Interviewer: The target is antibiotic biosynthesis monooxygenase from Gammaproteobacteria, possibly a single domain of it: MSYQLIVQFKVKDGKADQFVEIMQNAKSRIAEAPGCQGVEVLLSADNPNKVVLSEVWETTELHDQYAAKMRESGSMDQMATFLDGMPESEIFEIK

The starting nanobody, numbered sequentially, is: EVQLVESGGGVVQPGGSLRLSCVASRITFSLDIMAWYRQTPGNQRDWLATIWKSGITAYADSVKGRFTVSRDNAKNTVYLQMNSLRPEDTALYYCRDFDYGYWGQGTLVTVSS

The two are predicted to dock like this:
């Protein structure tokens, strides 16, 4: 059983291309985390300021371990200046 | 289970100031990303400000320069300093965390003469 995490970002006007580049560079680090089975960066076709990070995880516990490591390291700071709101996330069970 | 409690709302005249607090409990560490929202009746909650654990902040254009978000990580508390208040700032004010996505119950701010 695997899980899909969807994280939605509201990006400042004119910053989406730079933000996507940052997220693309982060994909390899996320993909190497124990339990990560895939990562995609998506740009909304209808809203040029909406970017989505889609991650697939073997278990929610392994995702939680990765998230705690990122929280401790402060890694989200790099993207903060590009955002026009708080990110939104939800995790789903893949059937 | 994280619990968020807002406080500091009240009635203030136009041009006045208020400081709101949001205390997070039932956690063993400081939350990373916290935000303030507000809501008027019949409308969706509007984002106002976000603060990261490092202290980096972001603001909606409608409050930039008037509102300041800050935090005390040791107390798991986030603050919203609201200056130069206007009647259109009258709303129910909420805090929210990114990690768990819970909302507090809100604190009412009324700006009227």
């Amino acid at each position: 059983m695997s899980y899909q995490l969807i994280v939605q970002f509201k990006v400042k006007d004119g910053k989406a291309d730079q933000f996507v580049e940052i997220m693309q560079n982060a994909k390899s680090r996320i993909a190497e985390a124990p339990g990560c089975q895939g990562v995609e960066v998506l740009l909304s076709a209808d809203n040029p300021n909406k970017v989505v990070l889609s991650e697939v995880w073997e278990t929610t516990e392994l995702h939680d371990q990765y998230a705690a490591k990122m929280r401790e390291s402060g890694s989200m700071d790099q993207m903060a200046t590009f955002l026009d709101g708080m990110p939104e996330s939800e995790i789903f069970e893949i059937k | 289970e994280v619990q968020l409690v807002e406080s500091g709302g009240g009635v203030v005249q136009p041009g006045g100031s208020l400081r709101l607090s949001c205390v997070a409990s039932r956690i063993t560490f400081s939350l990373d990303i916290m935000a303030w929202y507000r809501q008027t009746p019949g409308n969706q909650r509007d984002w106002l400000a976000t603060i990261w654990k490092s202290g980096i902040t972001a603001y909606a254009d409608s409050v930039k320069g008037r509102f300041t978000v800050s935090r005390d990580n040791a107390k798991n508390t986030v603050y919203l300093q609201m200056n130069s208040l206007r009647p259109e700032d009258t709303a129910l004010y909420y805090c929210r965390d990114f990690d768990y996505g819970y909302w507090g119950q809100g604190t009412l701010v009324t700006v009227s003469s």

Designer: All structures and binding outcomes here are computed rather than measured, so they may be mistaken.

Interviewer: What happens when the binder takes W52L, S54N and D99Q?

Designer: Predicted affinity falls sharply from the start. The binder's Trp52 rests against the target's Ala80, Ser54 hydrogen-bonds to Asp77, and Asp99 forms a salt bridge with Arg71. The variant has no reliable placement. Shrinking the ring and removing the charge could both cost something, but their effects can't be separated.

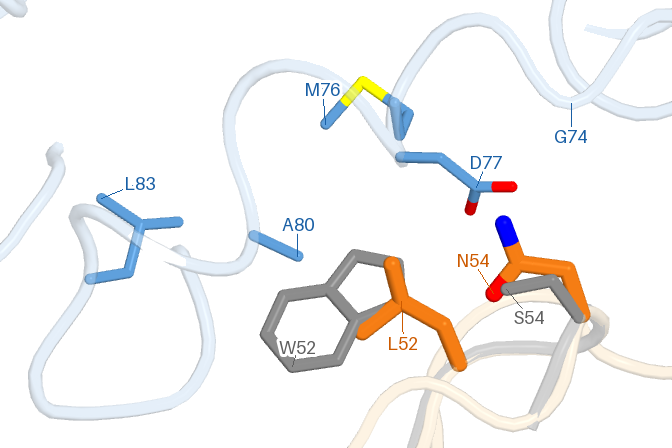
W52L and S54N near the target's Asp77 and Ala80, with old side chains gray, new ones orange and target residues blue. The close-ups each come from a single predicted structure, whose polar contacts are dashed; the text counts only contacts that most of the models share.

Interviewer: And D32L, T50Y and F98W on the starting design?

Designer: That variant comes out behind in the prediction. Originally, the binder's Asp32 meets the target's Arg71, Thr50 touches Met86 and hydrogen-bonds to its backbone, and Phe98 lies along Met86 through Ser89. The new pose is uncertain, though the larger rings may crowd Met86.

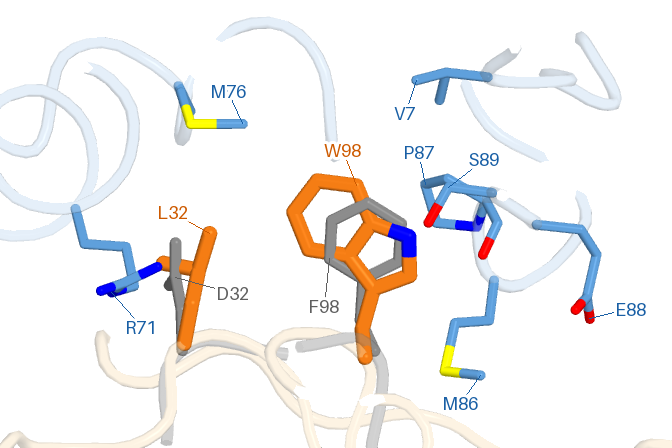
F98W and D32L with the target's Arg71 and Met86 through Ser89.

Interviewer: What about T28D, L31P and D32Y, all in CDR1?

Designer: The modelled interface improves, and this becomes the running best. Binder positions 28 and 31 have no steady contact before or after. Tyr32 keeps the contact with the target's Arg71 and adds a hydrogen bond to Asp77, while the binder's Trp52 also gains contact with Asp77.

The binder gives up Phe29's contact with Arg71, Tyr37's hydrogen bond to Glu88 and Thr50's to the Met86 backbone. Tyrosine's longer reach may outweigh those losses, but this variant alone can't assign credit.

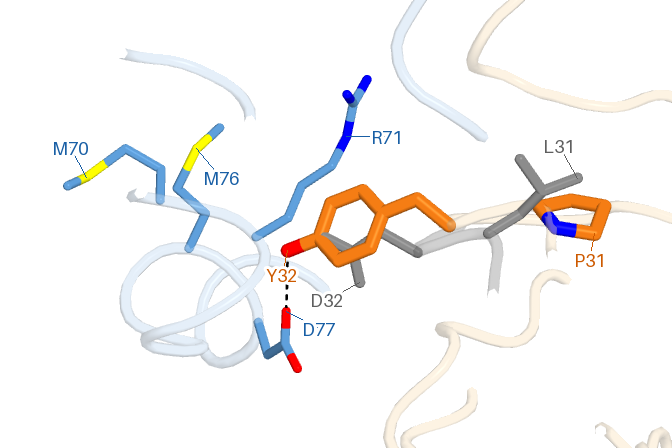
D32Y and L31P beside the target's Arg71 and Asp77.

Interviewer: From there, what do P31L, I33M and D99E do?

Designer: They are predicted to diminish binding. The binder's Leu31 now reaches the target's Arg71, Met33 extends isoleucine's Met86 contact to Met76 and Pro87, and Glu99 keeps the Arg71 salt bridge while also lying against that residue.

Nearby, the binder's Trp52 gains Leu83, Lys53 hydrogen-bonds to the Glu72 backbone, and Ser54 gains a backbone hydrogen bond with Asp77. But Asp77 loses Tyr32's hydrogen bond and Ile56's contact, which may matter more than the additions. The running best stays.

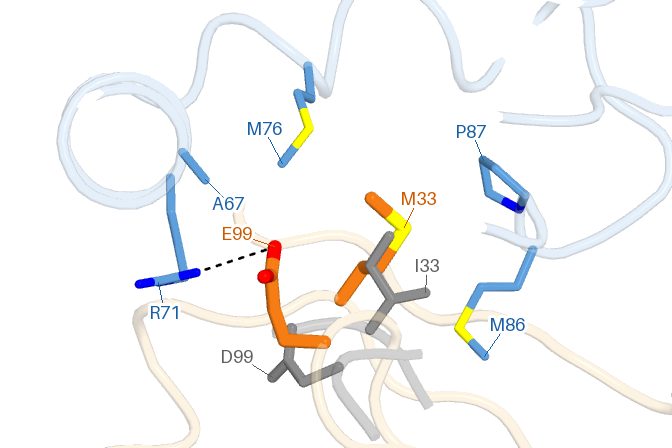
I33M and D99E with the target's Arg71, Met76, Met86 and Pro87.

Interviewer: How do Y32L, I33S and A35G compare with the running best?

Designer: By the model, this variant is far less likely to bind, and its position is unresolved. Leucine cannot make the binder Tyr32's hydrogen bond to the target's Asp77. Serine and glycine also offer Met86 less nonpolar surface than Ile33 and Ala35 do, so several losses may combine.

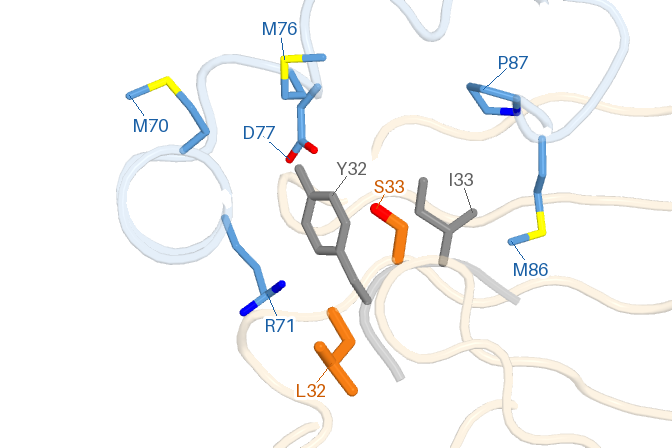
Y32L and I33S near the target's Arg71, Asp77 and Met86.

Interviewer: What does F98I do alone, in CDR3?

Designer: The modelled interface deteriorates badly, leaving no dependable pose. The binder's Phe98 covers the target's Met86, Pro87 and Ser89. Isoleucine is also hydrophobic, so I infer that this stretch needs the breadth of a flat ring.

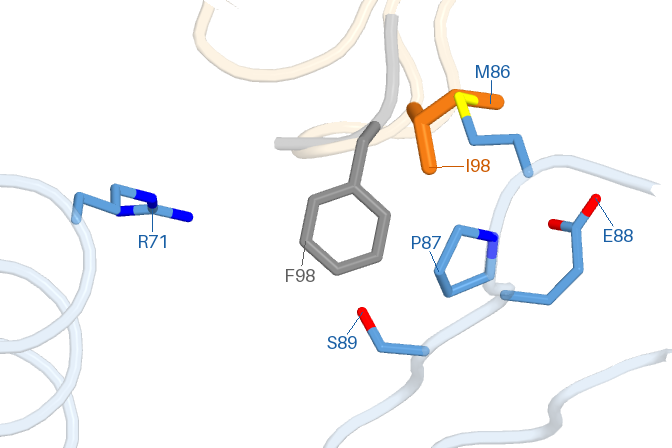
F98I beside the target's Met86, Pro87 and Ser89.

Interviewer: Suppose the replacements are I33V, W52R and D97G.

Designer: Predicted affinity drops steeply. In the running best, Ile33 contacts the target's Met86, Asp97 only grazes it, and Trp52 spreads over Met76, Asp77 and Ala80. The new contacts are unknown. Arginine may cover that partly nonpolar patch poorly, though a shorter valine or a glycine-loosened CDR3 could contribute.

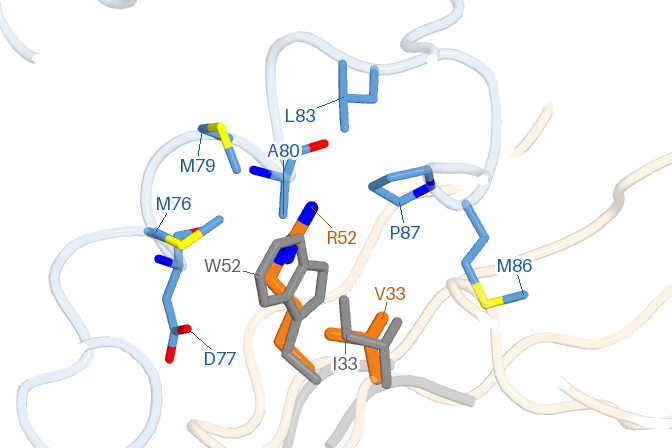
W52R and I33V with the target's Met76, Asp77, Ala80 and Met86.

Interviewer: What comes of S54M, Y59W and R96E?

Designer: The variant lands far behind in the prediction, without a settled pose. The binder's Ser54 hydrogen-bonds to the target's Asp77, Tyr59 brushes Lys12, and Arg96 lies against Met86 while pairing with Glu88. Methionine lacks serine's hydroxyl, and glutamate would put like charges together, so either is a plausible cause.

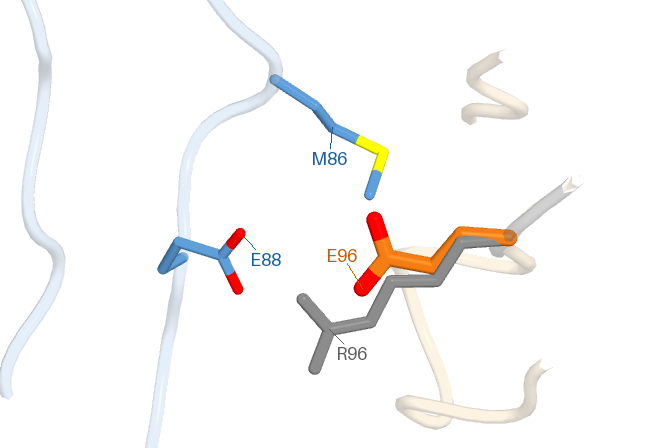
R96E near the target's Met86 and Glu88.

Interviewer: And Y32D, which restores the starting residue?

Designer: It is predicted to diminish binding greatly, and the binder can no longer be placed with confidence. This isolates Tyr32's value, at least with Asp28 and Pro31 present. Its ring meets the target's Arg71 and its hydroxyl can donate to Asp77, whereas aspartate is shorter and may repel Asp77.

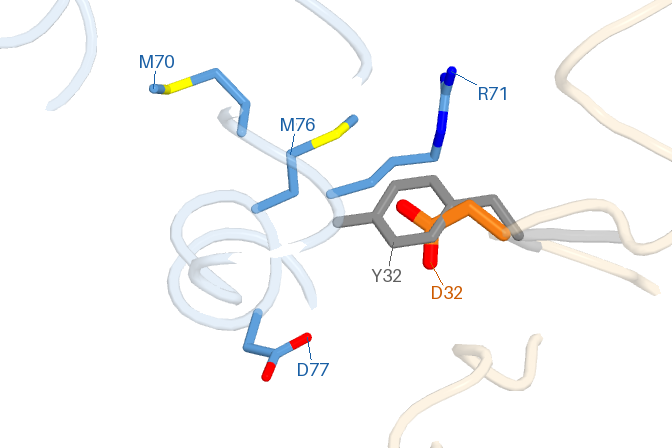
Y32D with the target's Arg71 and Asp77.

Interviewer: How does the combination of A35Y, I56R and F98I fare?

Designer: The modelled interface is much poorer, with no trustworthy arrangement. It replaces the binder's Ala35 against the target's Met86, Ile56 against Asp77, and Phe98 along Met86, Pro87 and Ser89. F98I already does comparable harm alone, so this says little about the other replacements.

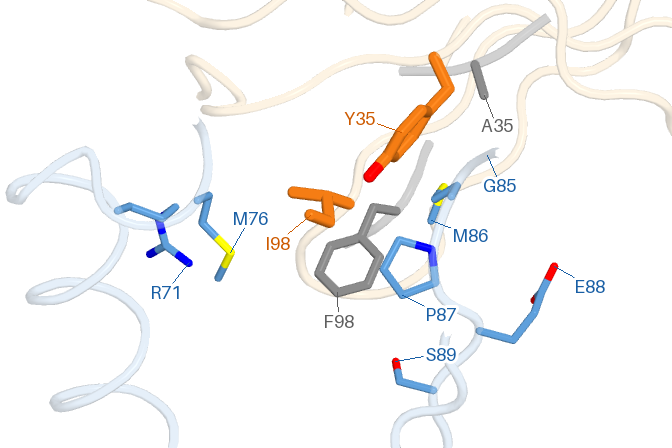
F98I and A35Y near the target's Met86, Pro87 and Ser89.

Interviewer: What about R96N by itself?

Designer: Binding becomes far less likely, by the model, and no clear pose emerges. The binder's Arg96 offers a long chain to the target's Met86 and a positive tip to Glu88. Short, neutral asparagine probably does neither job.

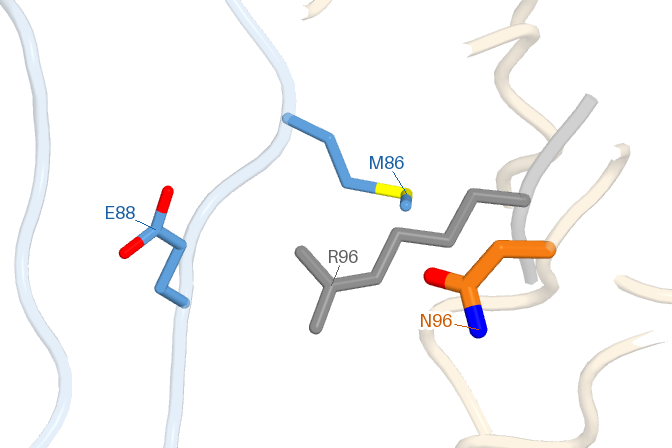
R96N beside the target's Met86 and Glu88.

Interviewer: And D99W?

Designer: Predicted affinity falls a long way. The binder's Asp99 forms a salt bridge with the target's Arg71. Tryptophan can stack against arginine in principle, but no convincing pose appears here. Lost charge, added bulk or both may be responsible.

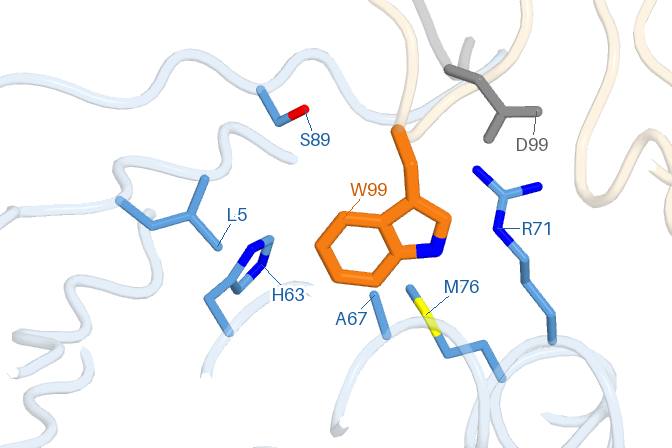
D99W with the target's Ala67, Arg71 and Met76.

Interviewer: What does A35P do?

Designer: It comes out well behind in the prediction, with its placement unclear. The binder's Ala35 sets a small methyl group against the target's Met86. Proline adds bulk and removes a backbone hydrogen-bond donor, which could disturb the binder's local structure.

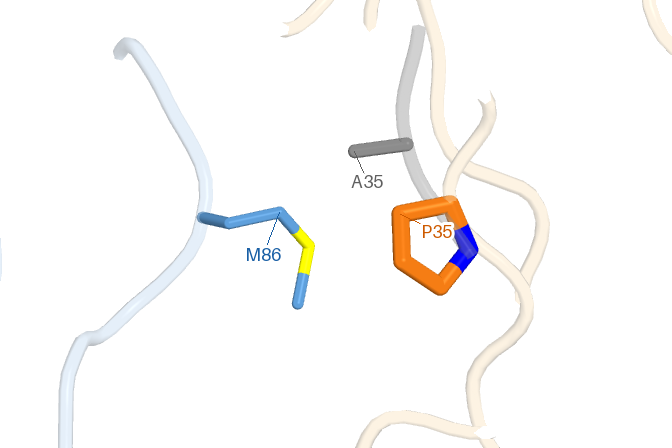
A35P next to the target's Met86.

Interviewer: And A35V at the same position?

Designer: Here too the modelled interface deteriorates severely, and the pose is undetermined. Valine keeps alanine's nonpolar character and backbone donor but is wider. Together with proline, it suggests there is little spare room between binder position 35 and the target's Met86.

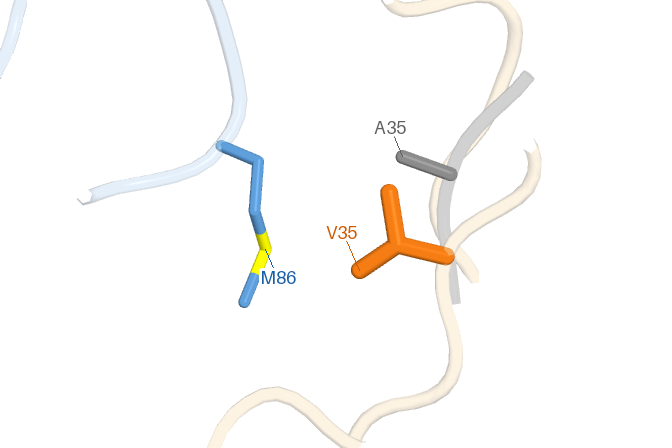
A35V next to the target's Met86.

Interviewer: What happens with A35F, F98R and D99E?

Designer: They are predicted to diminish binding heavily, and the new contacts can't be read. Phenylalanine may overfill the binder Ala35's space by the target's Met86, while arginine removes Phe98's ring from Met86, Pro87 and Ser89. Glutamate could preserve Asp99's salt bridge to Arg71, as it does in the earlier variant, so it seems the least likely cause.

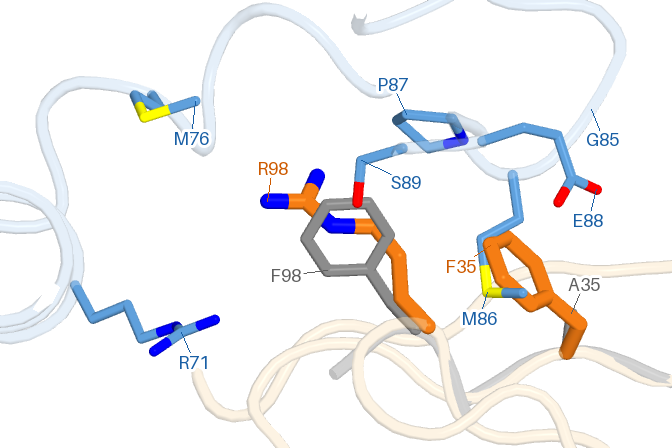
F98R and A35F with the target's Met86 through Ser89.

Interviewer: How about S54W, I56N and R96I?

Designer: The model makes this variant much less likely to bind and gives it no firm position. The binder's Ser54 and Ile56 both engage the target's Asp77, and Arg96 meets Met86 and Glu88. Isoleucine cannot form the salt bridge, which might suffice given R96N, so the CDR2 replacements remain hard to judge.

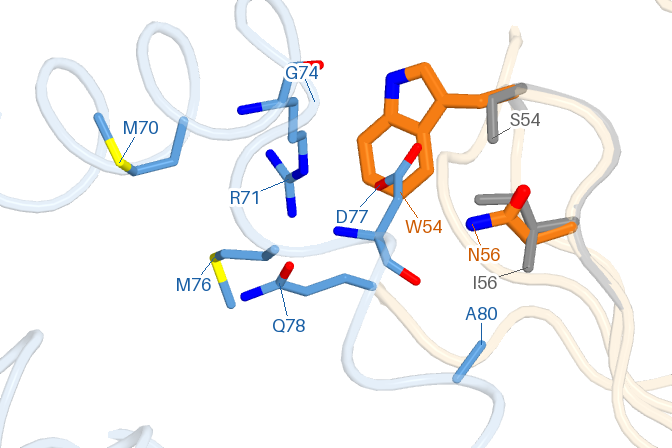
S54W and I56N around the target's Asp77 and Ala80.

Interviewer: What does K53L do, in CDR2?

Designer: Predicted affinity rises, making this the running best. The binder's Lys53 has no steady contact, and Leu53 only skims the target's Arg71. Elsewhere, the binder's Ile33 and Trp52 gain contact with Pro87 and Phe98 with Glu88, while Trp52 leaves Met76. Leucine's own contact hardly explains the gain. Removing a positive charge near Arg71 may let the neighboring residues settle better.

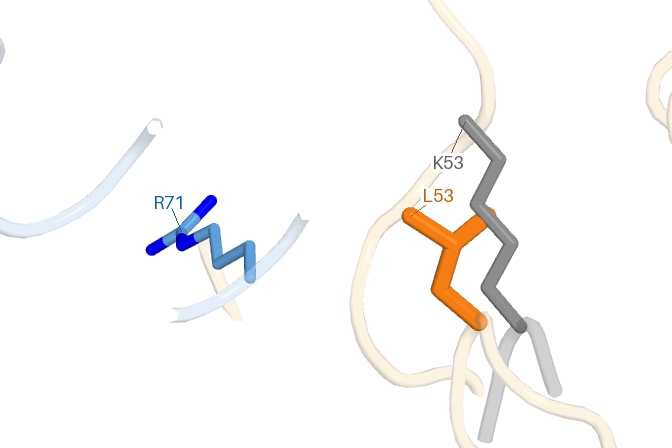
K53L near the target's Arg71.

Interviewer: With Leu53 in place, what do S54Y, R96P and F98L do?

Designer: The variant falls far behind in the prediction, with no credible pose. It removes the binder Ser54's small hydrogen-bonding side chain from the target's Asp77, Arg96's contacts with Met86 and Glu88, and Phe98's ring along Met86 through Ser89. Any of these could contribute, and none is kept.

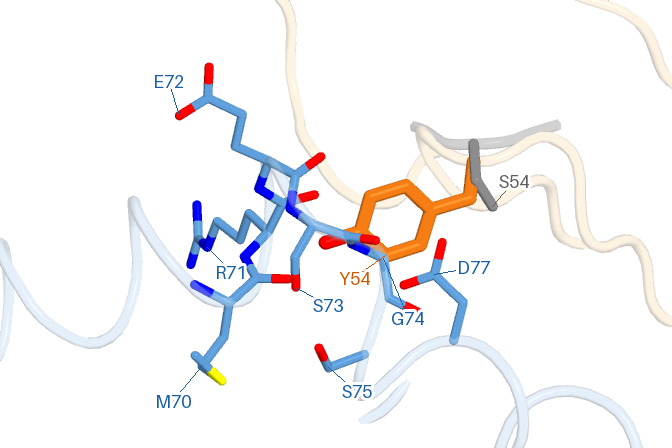
S54Y with the target's Arg71, Gly74 and Asp77.

Interviewer: Which design is best overall?

Designer: The one carrying T28D, L31P, D32Y and K53L. It comes out far ahead of the start in the prediction, with moderate confidence in its interface.

Its sequence is: EVQLVESGGGVVQPGGSLRLSCVASRIDFSPYIMAWYRQTPGNQRDWLATIWLSGITAYADSVKGRFTVSRDNAKNTVYLQMNSLRPEDTALYYCRDFDYGYWGQGTLVTVSS

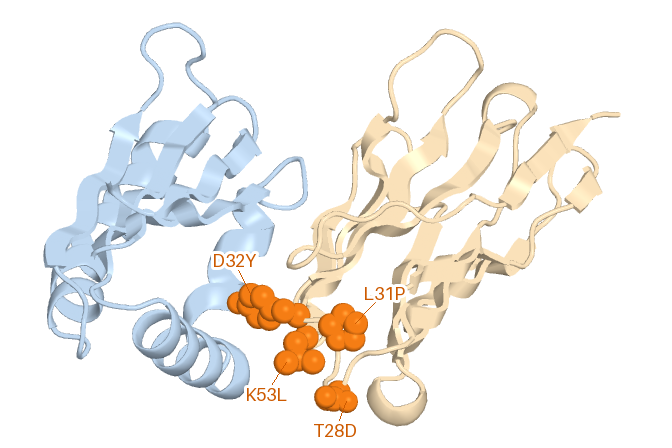
The final complex, with the target pale blue, the binder pale orange and side chains that differ from the start as orange spheres.

Interviewer: What does this target want from a binder?

Designer: The predictions favor a close, largely nonpolar fit around the target's Met86, made by the binder's Ile33, Ala35, Thr50, Arg96 and Phe98, with framework Trp47 against neighboring Asp84 and Gly85. Single replacements support a small side chain at 35, an aromatic ring at 98, and a long, positive one at 96 to reach Glu88.

On the target's helical side, they favor the binder's Tyr32 spanning Arg71 and Asp77, an acid at 99 to pair with Arg71, and leucine over lysine at 53. The binder's Trp52 covers Asp77, Met79, Ala80 and Pro87, Ser54 hydrogen-bonds to Asp77, and Ile56 meets Asp77 and Ala80. These last three are only changed alongside other replacements, so their requirements are less certain.

The predictions argue against enlarging Ala35, giving up the rings at 32 and 98, or breaking either salt bridge. They also suggest that extra contacts need not help when the existing hold on the target's Asp77 loosens.